# Mutating a nanobody against a Pseudoalteromonas DUF7668 domain

The nanobody covered a patch of β-strands and neighbouring loops on a DUF7668 domain-containing protein from Pseudoalteromonas, a surface where nonpolar side chains lay among polar and acidic ones. Every structure and outcome described here is a computed prediction that no experiment has verified.

Target sequence: MKEKVSVVKDEYHQQKIPSIWRKTFEQIIESFVNQDYNLNEAIDSVGSISDSLASYIKENIEEFDETLVSLPQETWDTSVCQWMESYWEVLIDLYTLESGLCDLVLSIRVYERSESYYFEVQSLHIP

Starting nanobody: QVQLQESGGGLVQAGGSLTLSCAVSGLTSSNGVVGWFRQAPGKEREFVAAINLRVGFKYYTDSVKGRFTISRDNAKNTVFLQMNSLKPEDTAVYYCAAAIIRRWYIPNLEKEFEYWGQGTQVTVSS

Computed backbone of the complex, before any changes:
Amino acid sequence: MKEKVSVVKDEYHQQKIPSIWRKTFEQIIESFVNQDYNLNEAIDSVGSISDSLASYIKENIEEFDETLVSLPQETWDTSVCQWMESYWEVLIDLYTLESGLCDLVLSIRVYERSESYYFEVQSLHIP
Amino acid sequence: QVQLQESGGGLVQAGGSLTLSCAVSGLTSSNGVVGWFRQAPGKEREFVAAINLRVGFKYYTDSVKGRFTISRDNAKNTVFLQMNSLKPEDTAVYYCAAAIIRRWYIPNLEKEFEYWGQGTQVTVSS
Repeated sequence: MKEKVSVVKDEYHQQKIPSIWRKTFEQIIESFVNQDYNLNEAIDSVGSISDSLASYIKENIEEFDETLVSLPQETWDTSVCQWMESYWEVLIDLYTLESGLCDLVLSIRVYERSESYYFEVQSLHIP
Repeated sequence: QVQLQESGGGLVQAGGSLTLSCAVSGLTSSNGVVGWFRQAPGKEREFVAAINLRVGFKYYTDSVKGRFTISRDNAKNTVFLQMNSLKPEDTAVYYCAAAIIRRWYIPNLEKEFEYWGQGTQVTVSS
């Protein structure tokens, strides 16, 4: 196994995305690639997405007018999180076929539960 | 037009606390970072701390970690620097500064600041 990024509660530094969360973020983006903006196919430990947020995400992707692709390993070099006292704010850089790294970002909050993590999609937008 | 106005400077004894405020206007639709630099007599201006207004990401120089806290009001255009456990070497003119960014990872954030306030004096006596 190559280098692992651990979960860190450090309100003073931005951190790389913990290795144990990366599959969950990949699954979220794969759902959006397949145009499942509500996460109708449930993802373990990920909260549901309301119809209003799903519509917002869909509109932002469609207005960007490029083809969203599965998260490549390169995203872990630039995506960041930071501990905010009771949750992590997470921003994942997104990729399209046309541009590679593009201006769209996935915004997620991660909460610690007693035995695991809980993920809530906040937005997908251009910063 | 981006405008920055500092307040809250003053004289304080070592070990004491002080809160600086920066009122920000003209930045509401931008992905803005607002922060603080300081310049002590005879020294170059140095970065202290900054906060991203949209997502709340925070940046600190090593010498102030654990002592200074940067924050923002949620719906307002005000950034705060809470300074605790103040030392005489914290004496400086503190400047509010702002940057408009397009990426979240910025290796040299300190070099992105384009907008500056007029400064407020902080003096820490022993």

Residues are numbered sequentially along each chain, without an antibody numbering scheme. At the start, the binder's CDR2 lay across the strands around target Gln82 and Leu91, its CDR3 reached target Asp93 and Val105, and its framework met the loop carrying target Tyr12 and His13. Each step mutated the current lead, the best design up to that point, and was compared with it.

1. With isoleucine 101 to methionine in CDR3, predicted binding weakened. Neither side chain held a steady contact with the target. Elsewhere, binder Tyr60 gained hydrogen bonds to target Tyr12 and His13, while binder Tyr59 lost its hydrogen bond to target Gln14 and binder Arg103 lost its salt bridge to target Asp103. Any cost was probably indirect, and the starting design remained the lead.

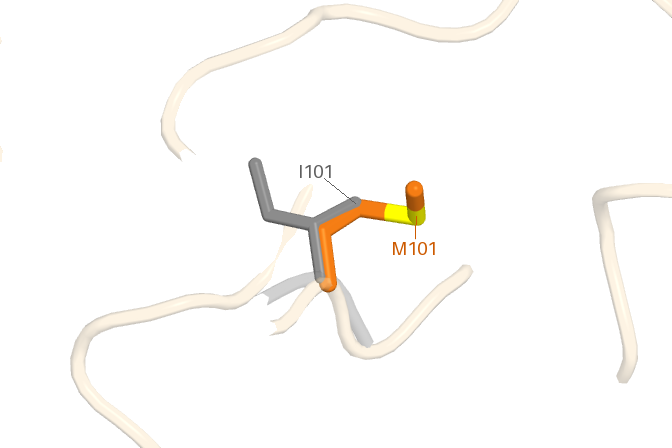
Isoleucine 101 to methionine, with the old binder laid onto the new pose and no target residue near enough to draw; close-ups show old side chains in gray, new ones in orange and target residues in blue. Each close-up shows one of several predicted models, with close polar atoms joined by dashes; a bond that most other predictions lack is treated as absent in the text.

2. When serine 29 to phenylalanine, arginine 102 to lysine, tryptophan 104 to histidine and tyrosine 105 to glycine were applied, predicted binding stayed about flat. Trp104 in CDR3 had rested against target Leu91, Val105 and Pro127. The smaller histidine met target Val80 and Leu91 and made a backbone hydrogen bond to Gln14, while the other three positions had little or no contact. Gains and losses may have cancelled, and the lead was unchanged.

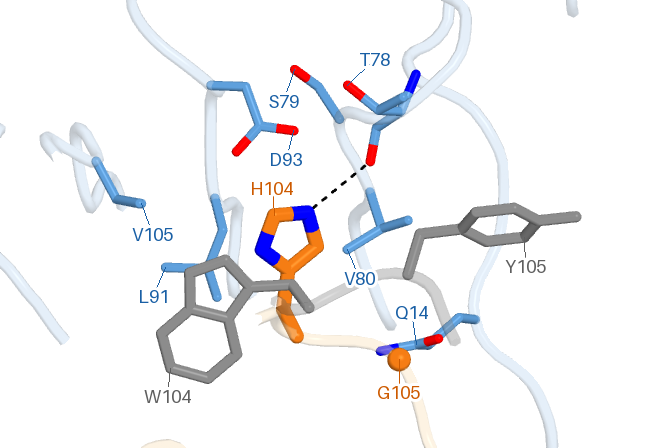
Tryptophan 104 to histidine and tyrosine 105 to glycine, near target Gln14, Val80, Leu91 and Val105.

3. My read on serine 29 to phenylalanine, tryptophan 104 to tyrosine and phenylalanine 113 to tyrosine was a large predicted loss in affinity. The variant could not be placed reliably on the target and was dropped. Only position 104 had been in steady contact, making tyrosine there a suspect, though an unproven one.

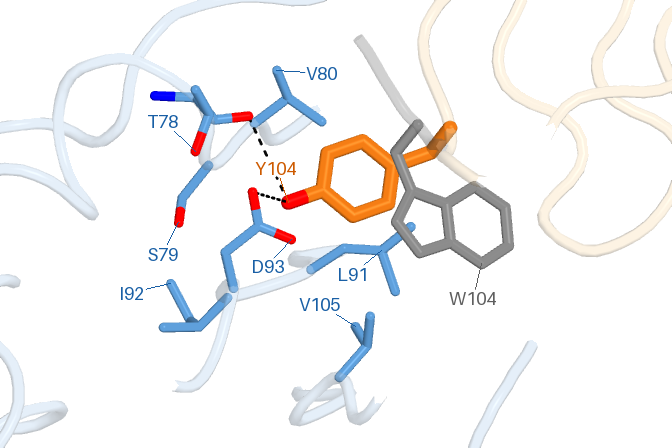
Tryptophan 104 to tyrosine, near target Val80, Leu91, Asp93 and Val105.

4. The variant with asparagine 31 to valine, glycine 56 to arginine, phenylalanine 57 to tyrosine and lysine 58 to phenylalanine was a discard, predicted to bind far worse. Its pose was too uncertain to interpret. In the lead, Phe57 of CDR2 had nestled among target Gln14, Val80, Cys81, Gln82, Met84, Glu89 and Leu91. An added hydroxyl there, or bulk in place of the adjacent glycine, could have spoiled that fit.

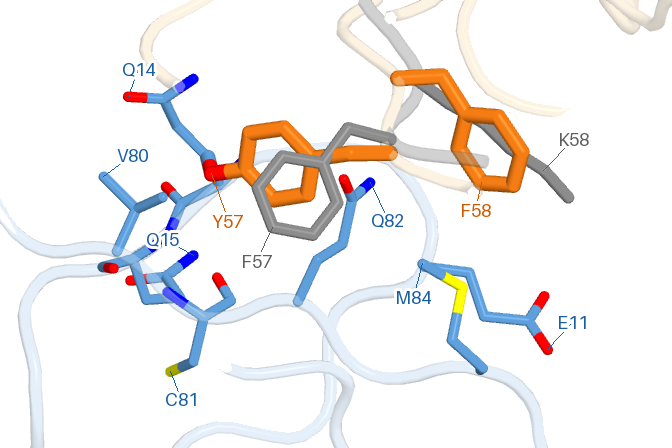
Phenylalanine 57 to tyrosine and lysine 58 to phenylalanine, near target Gln14, Val80, Cys81, Gln82 and Met84.

5. The interaction made by the arginine 54 to aspartate variant was predicted to gain strength over the current lead. In CDR2, arginine had simply leaned on target His125, whereas aspartate formed a hydrogen bond with it. A short carboxylate is a natural partner for histidine, which can donate a hydrogen bond and sometimes carries positive charge. This lone mutation was carried forward.

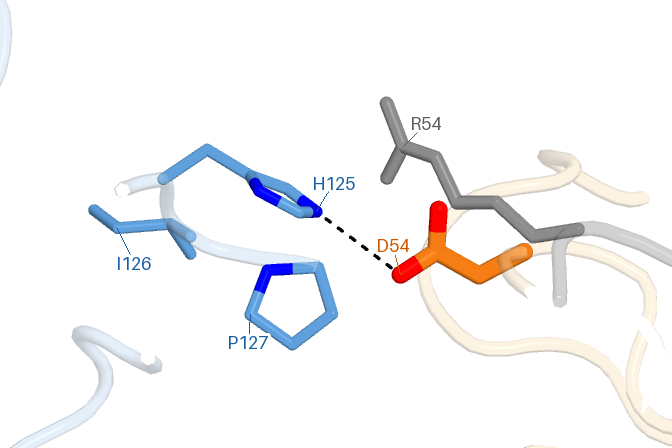
Arginine 54 to aspartate, beside target His125, Ile126 and Pro127.

6. With glycine 32 to serine, aspartate 54 to arginine, arginine 102 to lysine and tryptophan 104 to histidine, modelled binding weakened. Lys102 lacked the salt bridge that binder Arg102 had made to target Asp103 in the current lead. His104 gained hydrogen bonds to target Gln14 and Asp93 but lost Pro127. The restored Arg54 also bonded to target His125 this time, hinting that aspartate's advantage involved its charge or size as well as the bond. The Asp54 design stayed ahead.

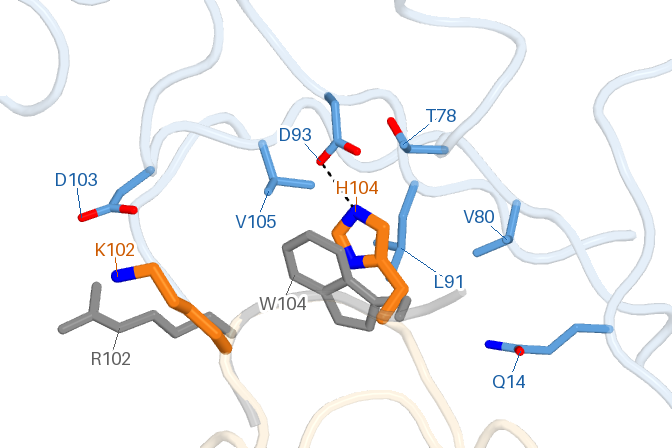
Tryptophan 104 to histidine and arginine 102 to lysine, near target Gln14, Leu91, Asp93 and Asp103.

7. When aspartate 54 to glutamine, lysine 58 to tyrosine and tryptophan 104 to histidine were applied, predicted binding went down sharply. No dependable pose emerged, and none was kept. His104 had been accommodated in earlier complexes, so suspicion fell more on the lost charge at 54 or the ring at 58, whose backbone had bonded to target Gln14 and Gln82.

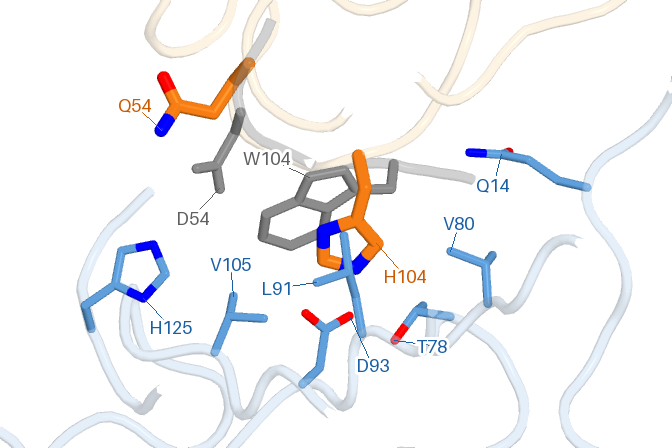
Tryptophan 104 to histidine and aspartate 54 to glutamine, near target Leu91, Asp93, Val105 and His125.

8. My read on serine 30 to asparagine, asparagine 31 to proline, phenylalanine 57 to tyrosine and tyrosine 59 to serine was a steep fall in predicted affinity. This variant also lacked a trustworthy pose and was set aside. Tyr57 recurred from step 4, but proline could also have distorted CDR1 near target Pro127, and serine removed the ring that had lain against target Gln14.

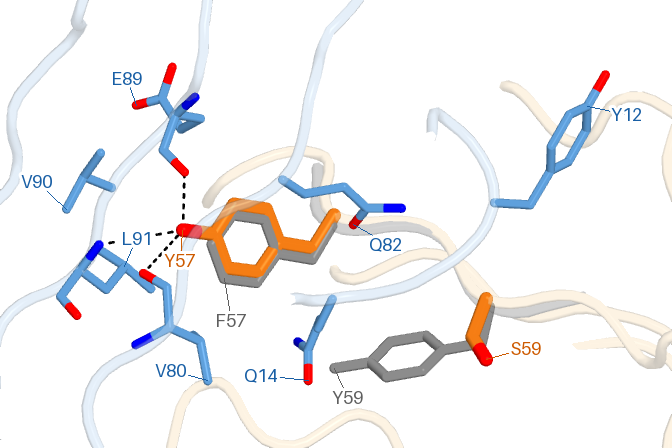
Phenylalanine 57 to tyrosine and tyrosine 59 to serine, near target Tyr12, Gln14, Val80, Gln82 and Leu91.

9. The variant with isoleucine 101 to methionine, tryptophan 104 to leucine and tyrosine 105 to valine was a keeper, predicted to bind far better. Leu104 retained tryptophan's contacts with target Val80, Leu91 and Val105, exchanged Pro127 for Asp93, and made a backbone hydrogen bond to Gln14. Binder Ile106 gained a backbone bond to the same glutamine, and binder Tyr60 paired its backbone with that of target Tyr12. Smaller nonpolar side chains may have let CDR3 settle closer, although binder Val105 only grazed the target and Met101 had no steady contact. All three mutations went forward, with the credit shared.

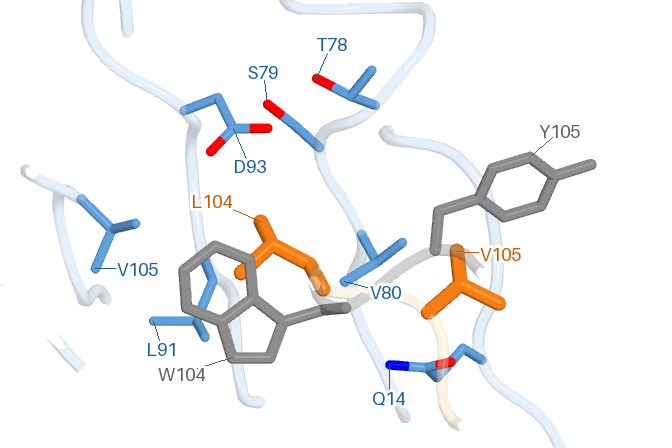
Tryptophan 104 to leucine and tyrosine 105 to valine, near target Gln14, Val80, Leu91, Asp93 and Val105.

10. The interaction made by the variant with serine 29 to phenylalanine, glycine 32 to serine, leucine 53 to glycine and phenylalanine 113 to tyrosine gained predicted strength over the current lead. None of the new residues touched the target steadily, although binder Met101 took over from Asn31 against target Pro127. The contacts did not explain the gain, which may have come from loop shape. All four were carried forward.

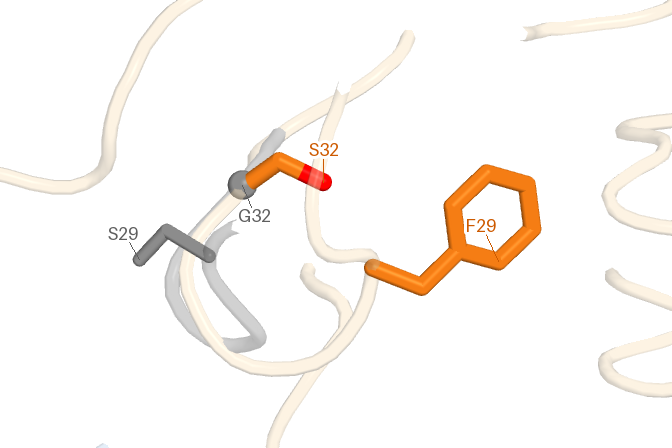
Serine 29 to phenylalanine and glycine 32 to serine, with the old binder laid onto the new pose and no target residue near enough to draw.

11. With valine 55 to leucine, phenylalanine 57 to leucine, leucine 104 to phenylalanine and isoleucine 106 to valine, predicted binding weakened greatly. The model found no convincing placement, so the lead stood. Binder residues 55, 57 and 104 had all converged on target Leu91, and 106 had met Gln14. Every replacement was still hydrophobic, suggesting that shape mattered as well.

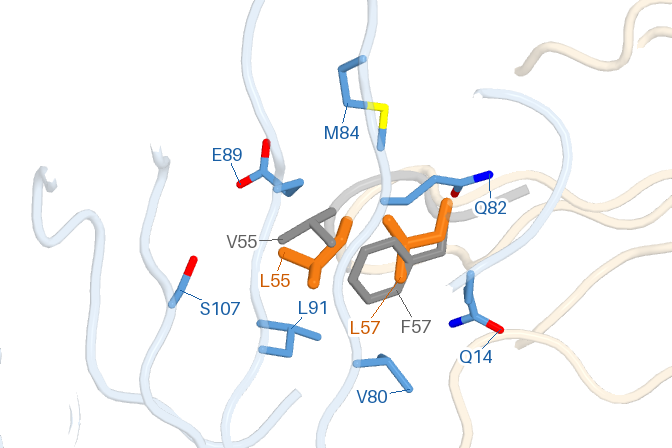
Phenylalanine 57 to leucine and valine 55 to leucine, with the variant laid onto the earlier design's pose near target Val80, Gln82, Glu89 and Leu91.

12. When glycine 53 to valine, aspartate 54 to asparagine, lysine 58 to threonine and leucine 104 to histidine were applied, computed binding went down a long way. Asn54 lost target His125, and binder Phe57 lost target Gln14. Thr58 added a hydrogen bond to target Gln82, and both His104 and binder Arg103 bonded to target Asp93. Those new polar contacts did not rescue the variant, and it was dropped.

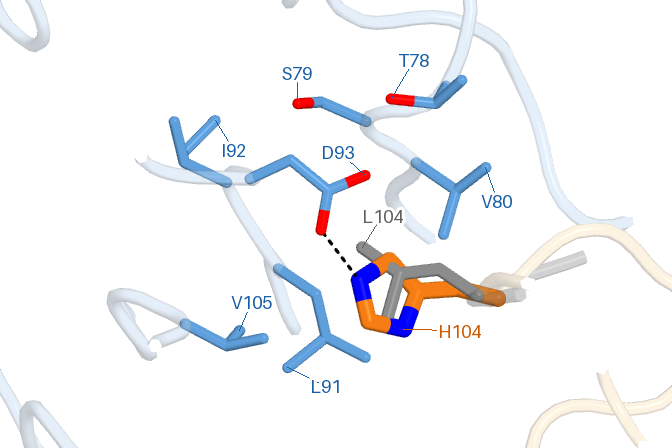
Leucine 104 to histidine, near target Val80, Leu91, Asp93 and Val105.

13. My read on aspartate 54 to asparagine alone was a predicted loss in affinity. Asparagine still touched target Pro127 but neither bonded to His125 nor rested against it. Because the two side chains are nearly the same size, this pointed to the carboxylate as the useful feature, and Asp54 was retained. The loss was milder than in step 12, implying that the other mutations there had added to the cost.

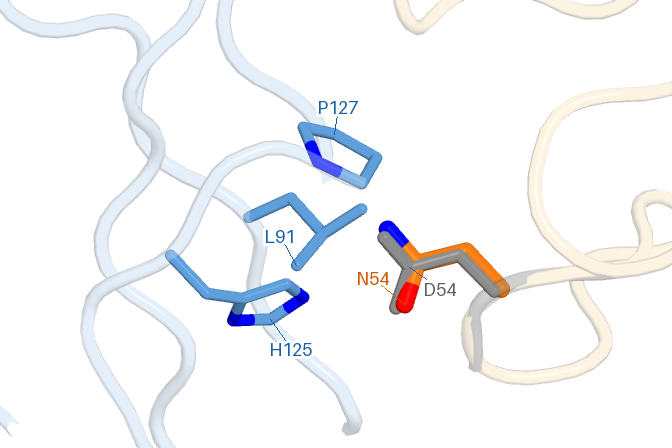
Aspartate 54 to asparagine, near target Leu91, His125 and Pro127.

14. The isoleucine 106 to glycine variant was one to drop, predicted to bind far worse. This CDR3 position lost both its packing and its backbone hydrogen bond with target Gln14. Binder Leu104 also came away from target Leu91, Asp93 and Val105, and a salt bridge from binder Arg103 to Asp93 did not compensate. Since glycine makes a backbone more flexible, isoleucine had probably been bracing the loop as well as touching the target.

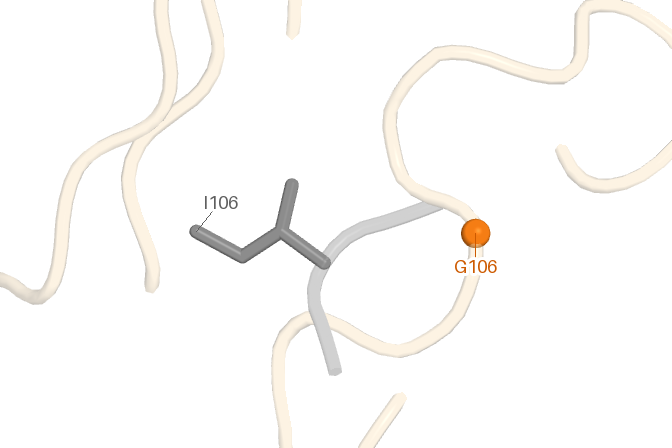
Isoleucine 106 to glycine, with the old binder laid onto the new pose and no target residue near enough to draw.

15. The interaction made by the variant with serine 30 to arginine, aspartate 54 to asparagine, phenylalanine 57 to leucine and lysine 58 to arginine lost much predicted strength against the current lead. Leu57 kept target Gln14, Glu89 and Leu91 but no longer reached Val80, Cys81, Gln82 or Val90, suggesting that it underfilled the ring's space. Arg30 replaced residue 54 as the hydrogen-bond partner of target His125, and Arg58 preserved the backbone bond to Gln82. The set was discarded.

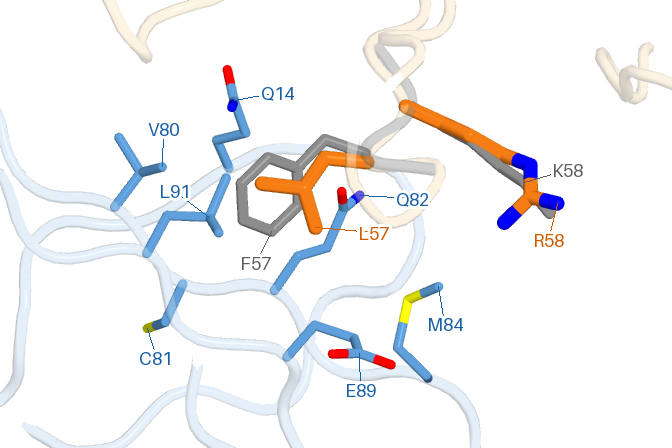
Phenylalanine 57 to leucine and lysine 58 to arginine, near target Val80, Cys81, Gln82, Glu89 and Leu91.

16. With phenylalanine 57 to lysine, tyrosine 59 to arginine and leucine 104 to glutamate, predicted binding weakened severely. The pose was unreliable, and the lead was unchanged. Charges had replaced both nonpolar residues beside target Leu91, as well as the ring against target His13. Burying charge is costly, and Glu104 might also have been repelled by target Asp93.

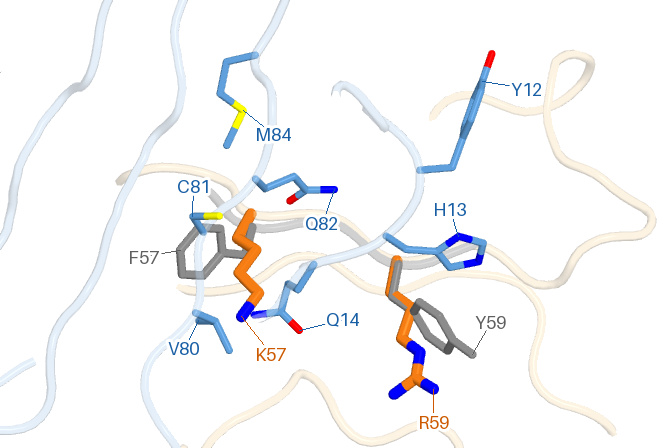
Phenylalanine 57 to lysine and tyrosine 59 to arginine, with the variant laid onto the earlier design's pose near target His13, Gln14, Val80 and Gln82.

17. When serine 30 to histidine, phenylalanine 57 to proline, leucine 104 to isoleucine and valine 105 to histidine were applied, predicted binding dropped steeply. The variant could not be positioned with confidence and was not kept. Proline removed the broad ring at 57 and constrained the backbone beside the bond to target Gln82, while isoleucine moved the branch point of the side chain facing target Leu91. Either might have disturbed the fit.

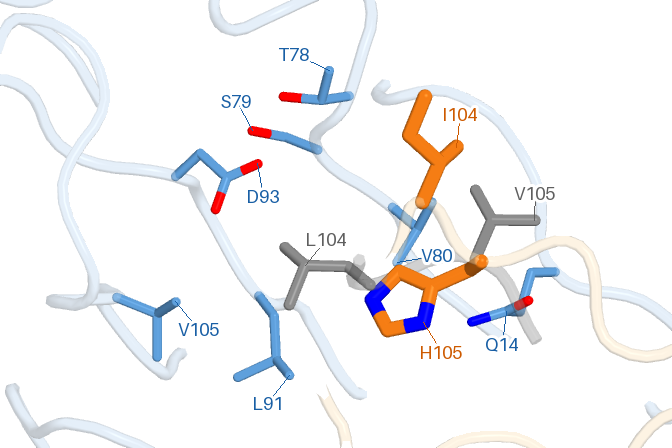
Leucine 104 to isoleucine and valine 105 to histidine, with the variant laid onto the earlier design's pose near target Gln14, Val80, Leu91 and Val105.

The best design overall came from step 10 and combined the mutations of steps 5, 9 and 10. It was predicted to bind far better than the starting nanobody, with a confidently modelled interface.

Final nanobody: QVQLQESGGGLVQAGGSLTLSCAVSGLTFSNSVVGWFRQAPGKEREFVAAINGDVGFKYYTDSVKGRFTISRDNAKNTVFLQMNSLKPEDTAVYYCAAAIMRRLVIPNLEKEYEYWGQGTQVTVSS

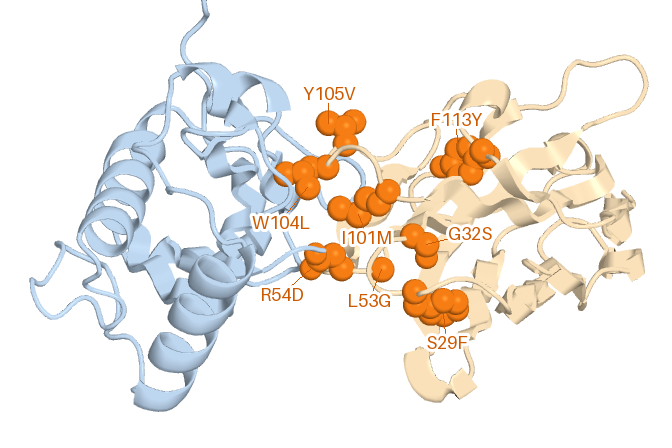
The whole final complex, with the target in pale blue, the binder in pale orange and side chains that differ from the start as orange spheres.

For this target, the predictions favored a nonpolar core around target Leu91, formed by binder Val55, Phe57 and Leu104. Phenylalanine at 57 made the broadest contact, and every variant replacing it fared far worse, though it was never mutated alone. Leucine at 104 likewise earned its place only in combination. Single mutations gave the clearest support to a short acidic residue at 54, facing target His125, and to keeping isoleucine at 106, against target Gln14.

Around that core, the favored design made backbone hydrogen bonds from binder 104 and 106 to target Gln14, from Lys58 to target Gln82, and from Tyr60 to the target's Tyr12–His13 loop. Binder Tyr59 and Lys65 also lay against that loop, and Met101 against target Pro127. The predictions argued against neutralizing Asp54 or putting glycine at 106 and, less directly, against charging or reshaping the core, even when new polar contacts appeared in exchange.